The starting design is a nanobody (VHH) of 123 residues with no reliably predicted position on its target, an archaeal DUF59 domain-containing protein. All structures and outcomes here come from computer prediction, not from measurement.

Target sequence: MSTEQVDVREVQRQVSKVVDPEIGMPIVEMNLIDKLDIKGGEVDVEYHATTQYCPPVFALKISQDIRDGLMQVKGVNSVKVVVTGHYFADAINRQVNKPSTDQGAPPAEAPKQ

Starting nanobody: QVQLQESGGGLVQAGGSLRLSCTASGRTLSDYVVGWFRQAPGKDREFVAAIDLLIDLTDNAGSVKGRFTISRDNAKNTVYLQMNSLKPEDTAVYYCAAIDALRRGGYDDFDYWGQGTQVTVSS

Co-folded model of the target and the binder:
């Protein structure tokens, strides 16, 4: 168990690496992040979709990338990611924030080619 | 290229159940998001439920949560809306709509729409 203080700069750096998979642009440059809150070992991130019709697979990917990137930061014990402004927001949020007993592979499948 | 046909609408008493079907032709729905929308006279069209068939993700509007269930039958290229515990305020024309789940550039609205089926719930 880590008792290290969470480095805010490292949290911000990890979030800055997350890109919109459709556009390839960092979501921070698209001004999508609405909340980034650090309390002890817990990090809460809220962001909004650019449109409520954004393909759900891409929105799910963004949420998963935020969670996975932040879980790599020393001192972070849990991450909550909330997307808003999307038809599938509730389903995406439930999937990304599942209780830890089922934490593992994300449910999203790769897009067909 | 995708044609959608709704069926299953009709008149039902409050508390009753109805199952709507949305059958596609032209292409399989397996890579599509399919949504159900409804519009009552004098009101804006509202979202009811959707299923992303590529990743098996479903969601419902809050007003119908617990009462309506969206599902699929791949062999029939069909999406269903099971409507239980119907109320008079559920009275509307119900439309199914579809869009490619991977459509690049986002989308402002669904690309393909059925013609709608009337649901009337009597008190």
């Amino acid at each position: 168990m880590s008792t290290e203080q969470v480095d805010v700069r490292e949290v911000q750096r990890q979030v800055s690496k997350v890109v919109d998979p459709e556009i390839g642009m960092p979501i921070v440059e698209m001004n999508l992040i609405d909340k980034l809150d650090i309390k002890g070992g817990e990090v809460d991130v809220e962001y909004h979709a650019t449109t409520q019709y954004c393909p759900p697979v891409f929105a799910l990917k963004i949420s998963q990338d935020i969670r996975d990137g932040l879980m790599q930061v020393k001192g972070v014990n849990s991450v909550k990611v909330v997307v808003t402004g999307h038809y599938f927001a509730d389903a995406i949020n439930r999937q990304v924030n599942k209780p830890s007993t089922d934490q593992g592979a994300p449910p999203a499948e790769a897009p067909k080619q | 290229q995708v044609q959608l046909q709704e069926s299953g609408g009709g008149l039902v008493q409050a508390g009753g159940s109805l199952r709507l079907s949305c059958t596609a032709s032209g292409r399989t729905l397996s890579d599509y998001v399919v949504g159900w929308f409804r519009q009552a006279p004098g009101k804006d069209r509202e979202f009811v439920a959707a299923i992303d068939l590529l990743i098996d993700l479903t969601d419902n509007a809050g007003s119908v949560k617990g009462r309506f269930t969206i599902s699929r039958d791949n062999a029939k290229n069909t999406v269903y809306l099971q409507m239980n515990s119907l109320k008079p305020e559920d009275t509307a024309v119900y439309y199914c709509a579809a869009i490619d789940a991977l459509r690049r550039g986002g989308y402002d609205d669904f690309d393909y729409w059925g013609q709608g089926t009337q649901v009337t719930v009597s008190s």

Numbering is sequential along each chain, not by an antibody scheme. Every replacement is in the nanobody and is compared with the baseline, the best design so far.

The first trial is Arg104Lys in CDR3, where no contacts can yet be assigned. It ranks about level with the baseline. Exchanging one positive side chain for another leaves the pose unresolved.

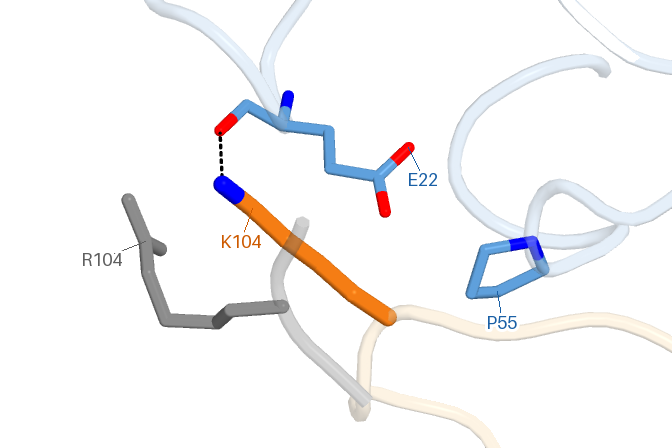
Arg104Lys near target Glu22 and Pro55, with the old side chain gray, the new one orange and target residues blue. Throughout, dashed lines are the polar contacts of just the one model drawn; the text counts only contacts that most of the models share.

Leu102Val and Asp108Asn shorten one CDR3 side chain and neutralize another, neither with a known partner. The ranking is essentially unchanged, and the nanobody still finds no definite site.

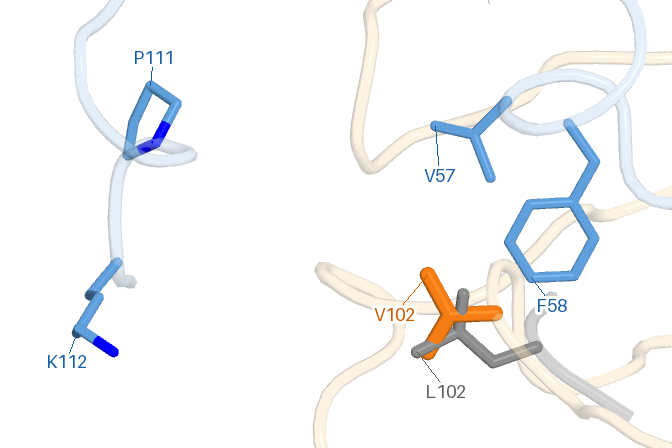
Leu102Val with target Val57 and Phe58.

Leu57Phe in CDR2 is paired with Asp109Gly in CDR3, again without established contacts. This design ranks far higher and becomes the baseline. A pose emerges, with Phe57 against target Leu60, Phe88, Ala91, Ile92 and Gln95, and Gly109 grazing target Tyr53. The ring may fill a largely nonpolar patch, or losing the aspartate may let CDR3 settle; the trial cannot separate these effects.

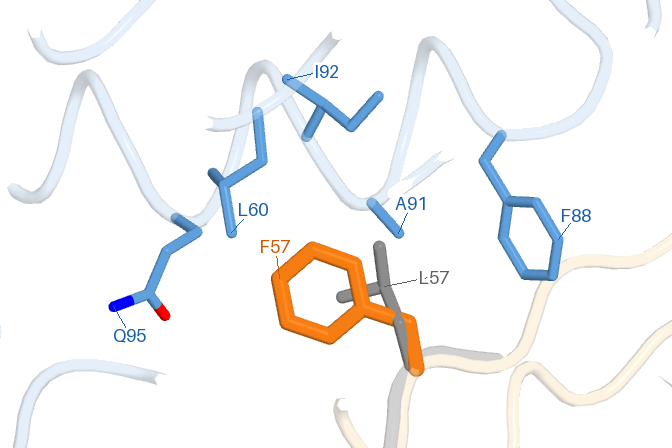
Leu57Phe with target Leu60, Phe88, Ala91, Ile92 and Gln95.

Phe110Ser removes a CDR3 ring that rests on target Tyr53 and Tyr87. The variant ranks far lower, and the pose becomes uncertain. A small polar serine presumably cannot replace the broad contact between aromatic rings.

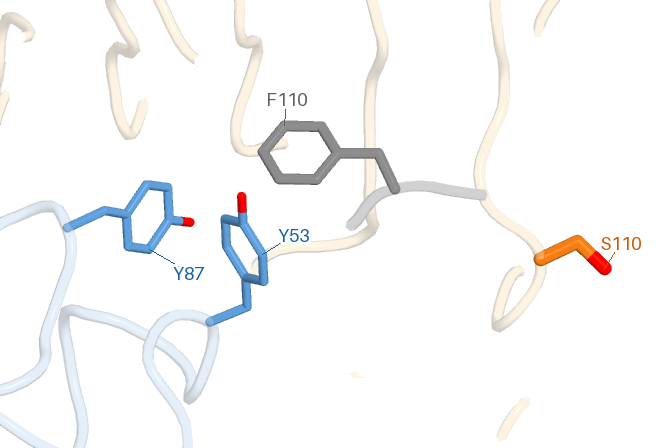
Phe110Ser, overlaid on the earlier pose, with target Tyr53 and Tyr87.

Tyr107Ser trims a CDR3 residue that has no consistent target partner. It ranks higher and is carried forward. Ser107 also lacks a partner, but framework Phe37 now meets target Tyr53, so the benefit may come indirectly from how the loop sits.

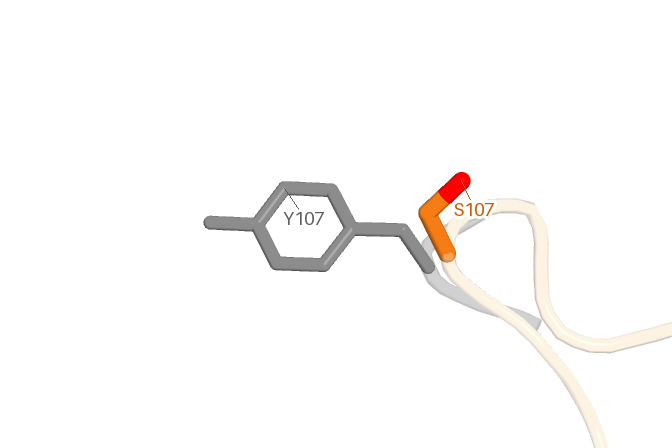
Tyr107Ser, with no target residue near enough to show.

Thr58Arg alters a CDR2 residue that brushes target Phe88, Ala91 and Arg94. The result ranks far lower. Arginine keeps those light contacts, while Phe37 leaves target Tyr53. Placing a positive charge near target Arg94 is a plausible cause.

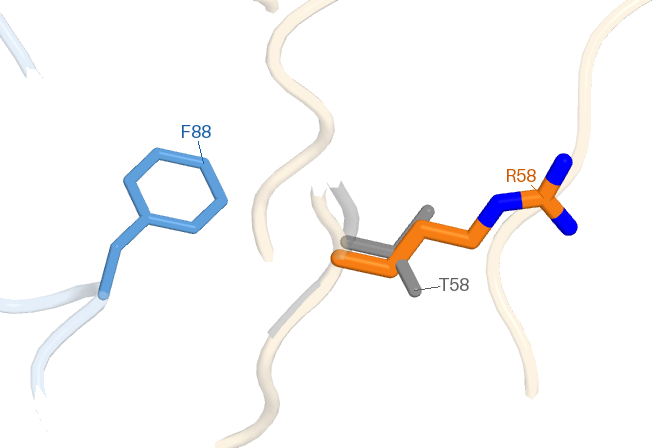
Thr58Arg beside target Phe88.

Leu102Trp enlarges a residue lying against target Phe58, and Gly109Glu adds an acid where glycine skims target Tyr53. Together they rank far lower. Trp102 reaches target Val57 as well, but Glu109 finds no lasting partner, Val33 and Ala50 lose target Tyr87, and Phe37 loses target Tyr53. Either the bulk or the charge could be displacing the nanobody.

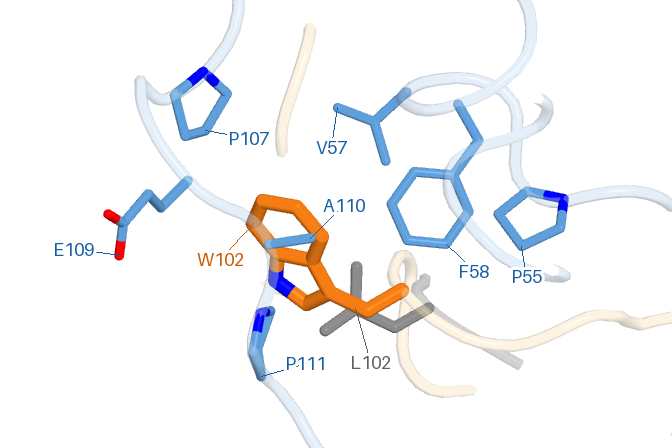
Leu102Trp with target Pro55, Val57 and Phe58.

Ala50Leu changes a CDR2 residue set against target Tyr87 and Phe88, while Arg103Lys changes one at the edge of target Tyr53 and Pro55. The pair ranks lower. Both positions keep their partners, yet framework Phe37 and Phe47 lose their contacts, and the salt bridge from Lys65 to target Asp90 breaks. Leucine may wedge the surfaces apart, though the lysine could contribute.

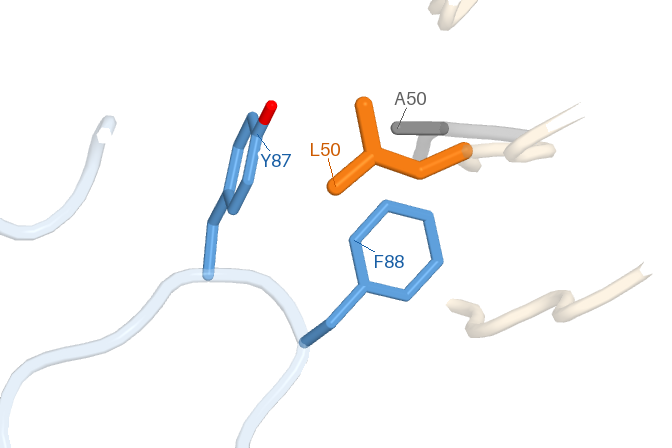
Ala50Leu against target Tyr87 and Phe88.

Phe57Met takes the ring out of the patch around target Phe88. It comes with Arg104Tyr, replacing an arginine that lies against target Glu22 and Thr51, forms a salt bridge with that glutamate and hydrogen-bonds to target Thr50. This combination ranks lower. Met57 keeps all its partners except target Gln95, and Tyr104 spreads to target Cys54, Pro55 and Phe58 and hydrogen-bonds to target Asp20. The salt bridge is gone, however, and Val33 and Ala50 leave target Tyr87, losses that may outweigh the added contacts.

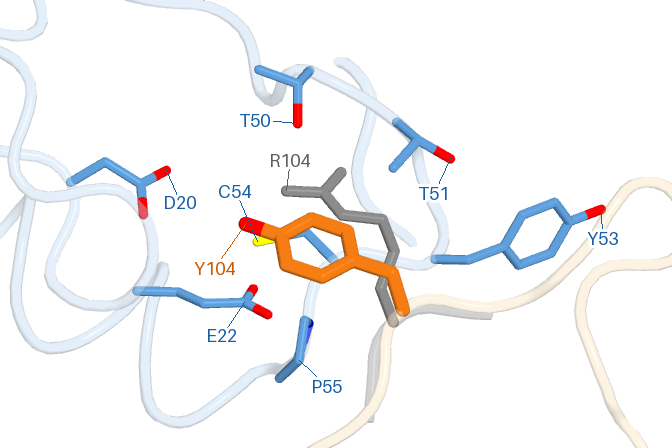
Arg104Tyr with target Asp20, Glu22, Thr51 and Pro55.

Asp108Ser removes a CDR3 charge that makes no regular contact. It ranks much the same, and the baseline stands. Ser108 grazes target Tyr53 while Phe37 lets go of it, suggesting that neither this charge nor the Phe37 contact is decisive.

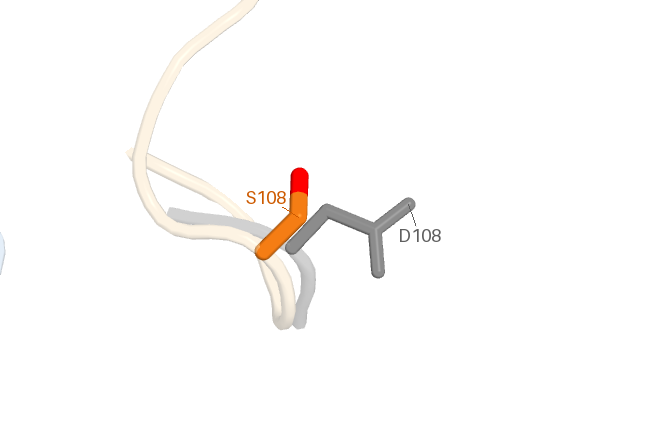
Asp108Ser, with no target residue within drawing range.

Phe57Val shrinks the side chain in the patch around target Phe88, and Leu102Phe enlarges the one touching target Phe58. The design ranks far lower and has no dependable pose. Valine may be too short for its patch, or phenylalanine too large for its site.

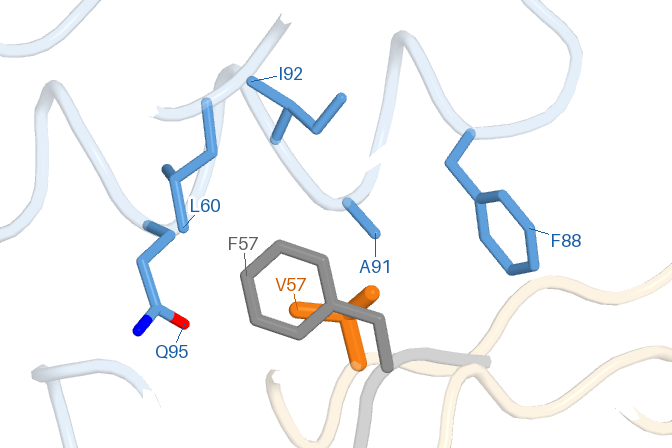
Phe57Val with target Leu60, Phe88, Ala91 and Ile92.

Gly106Ile puts a branched side chain on a CDR3 residue in faint contact with target Tyr53. This ranks far lower, with the pose unresolved. The loop probably needs the space or backbone freedom that glycine allows.

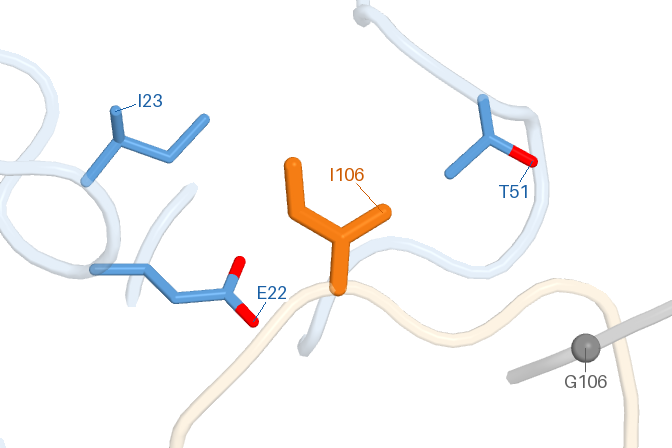
Gly106Ile, overlaid on the earlier pose, with target Glu22, Ile23 and Thr51.

Leu54Trp changes a CDR2 residue without a stable partner, and Gly105Val changes a CDR3 residue whose backbone hydrogen-bonds to that of target Tyr53. The variant ranks far lower and loses its defined position. Valine could distort this close backbone pairing, although the tryptophan may also interfere.

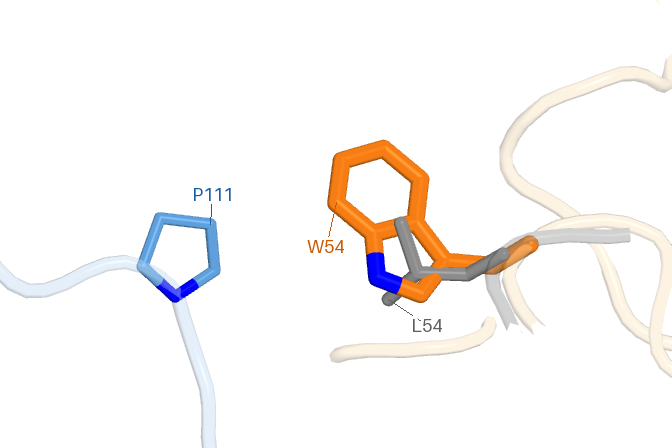
Leu54Trp near target Pro111.

Ile51Thr makes a CDR2 residue more polar where it just reaches target Phe88. It ranks lower. The light contact persists, so the interface offers no explanation; isoleucine may instead support the nanobody's own fold.

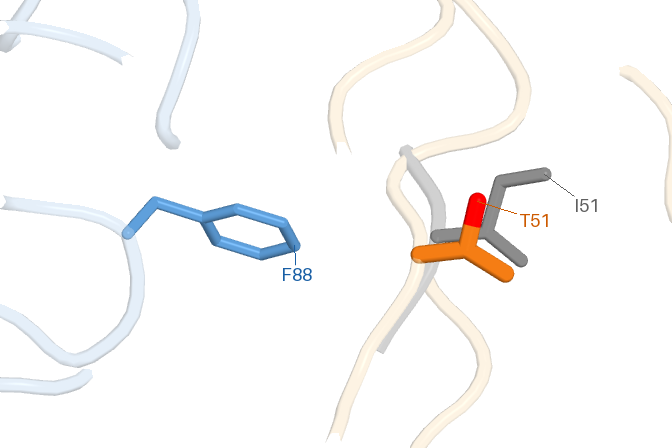
Ile51Thr beside target Phe88.

Ile51Leu reshapes that same side chain, and Gly105Val again alters the residue hydrogen-bonded to target Tyr53. Their design ranks far lower, with no clear pose. Two such outcomes sharing Val105 cast suspicion on it, though it is never tested alone.

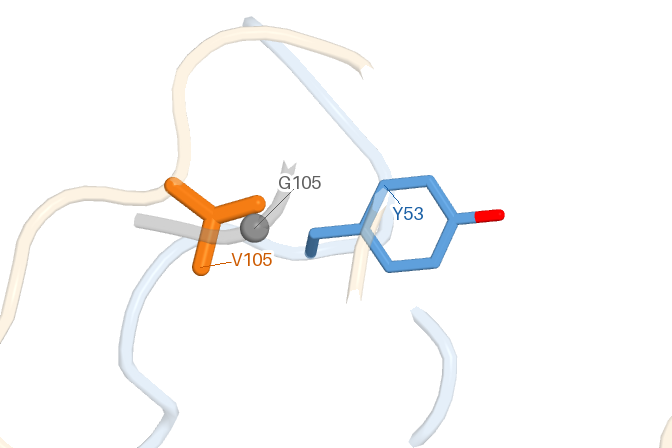
Gly105Val beside target Tyr53.

Asp52Ser shortens a CDR2 residue lying on target Pro56 and Phe88, while Phe110Glu replaces the ring on target Tyr53 and Tyr87. The pair ranks far lower and cannot be placed reliably. Given the Phe110Ser result, losing the ring is probably sufficient, leaving the effect of Ser52 unknown.

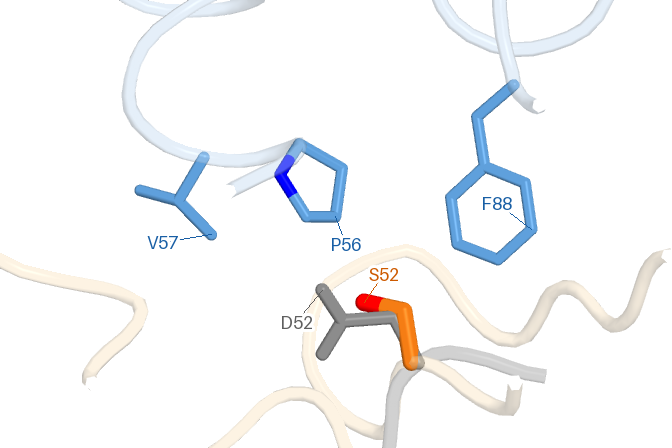
Asp52Ser with target Pro56, Val57 and Phe88.

Phe57Leu restores the original residue in the patch around target Phe88, and Thr58Met lengthens its neighbor, which brushes target Phe88, Ala91 and Arg94. This design ranks higher and becomes the baseline. Leu57 contacts only target Phe88 and Ala91, Met58 touches the same two lightly, and Asp59 gains target Asp90 and Ala91. CDR2 may be seating differently, though neither replacement can be credited alone. The ring at position 57 is evidently dispensable here, which hints that Asp109Gly mattered in the earlier gain.

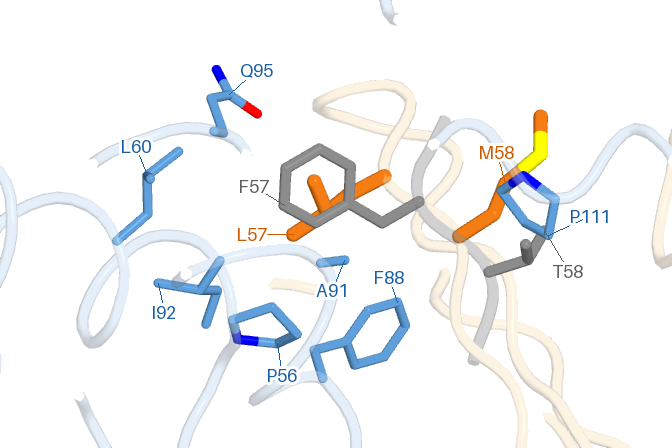
Phe57Leu and Thr58Met with target Leu60, Phe88, Ala91 and Ile92.

Arg104Leu removes the arginine engaged with target Glu22, Thr50 and Thr51. It ranks lower. Leu104 touches only target Pro55, so, as suspected with tyrosine, uncharged contact seems a poor substitute for the arginine's polar interactions.

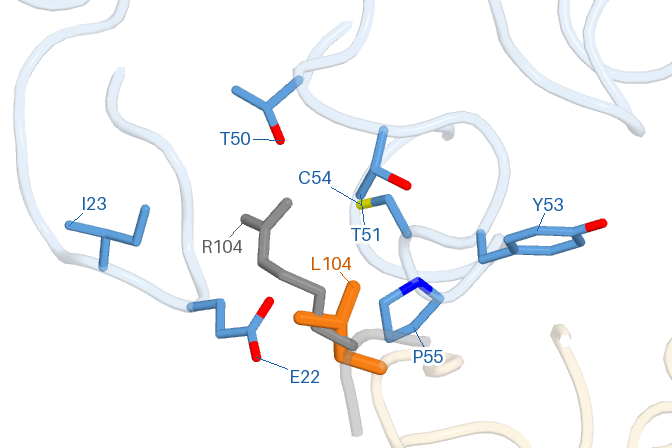
Arg104Leu with target Glu22, Thr50, Thr51 and Pro55.

The best design overall carries Thr58Met, Tyr107Ser and Asp109Gly, with position 57 back to leucine. It ranks far higher than the start, and its interface is predicted with confidence.

Final nanobody: QVQLQESGGGLVQAGGSLRLSCTASGRTLSDYVVGWFRQAPGKDREFVAAIDLLIDLMDNAGSVKGRFTISRDNAKNTVYLQMNSLKPEDTAVYYCAAIDALRRGGSDGFDYWGQGTQVTVSS

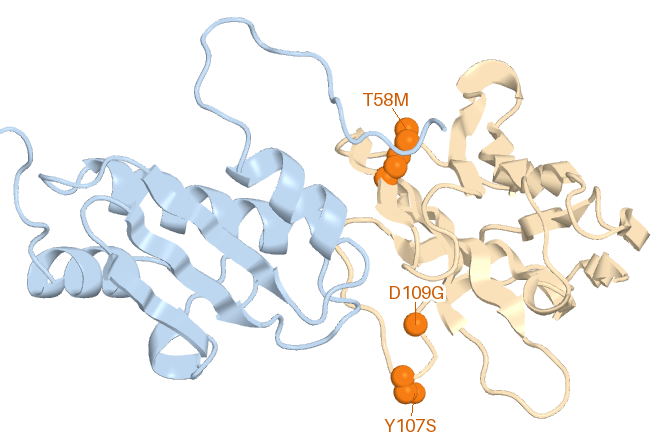
The final complex, with the target pale blue, the nanobody pale orange and side chains that differ from the start as orange spheres.

For this target, the predictions favor a largely nonpolar surface over its loop residues Tyr53, Tyr87 and Phe88. The nanobody supplies this through an aromatic Phe110, assisted by Val33, Phe37, Phe47 and a small Ala50. In CDR2, Asp52 and Ile55 cover target Pro56, while Leu57 meets target Phe88 and Ala91. Polar anchors complete the modelled interface: Arg104 pairs with target Glu22, Lys65 with target Asp90, and Gly105 with the backbone of target Tyr53. Asp59 hydrogen-bonds to the backbone of target Asp90 and Ala91, despite the nearby like charge.

The predictions also favor keeping isoleucine at nanobody position 51, a neutral residue at 58, and small residues at 105, 106, 107 and 109. The clearest things to avoid are losing the Phe110 ring or the Arg104 charge, placing arginine at 58, and adding bulk at 106. Larger side chains at 50, 102 and 105, and an acid at 109, are also disfavored, although that evidence comes only from paired replacements.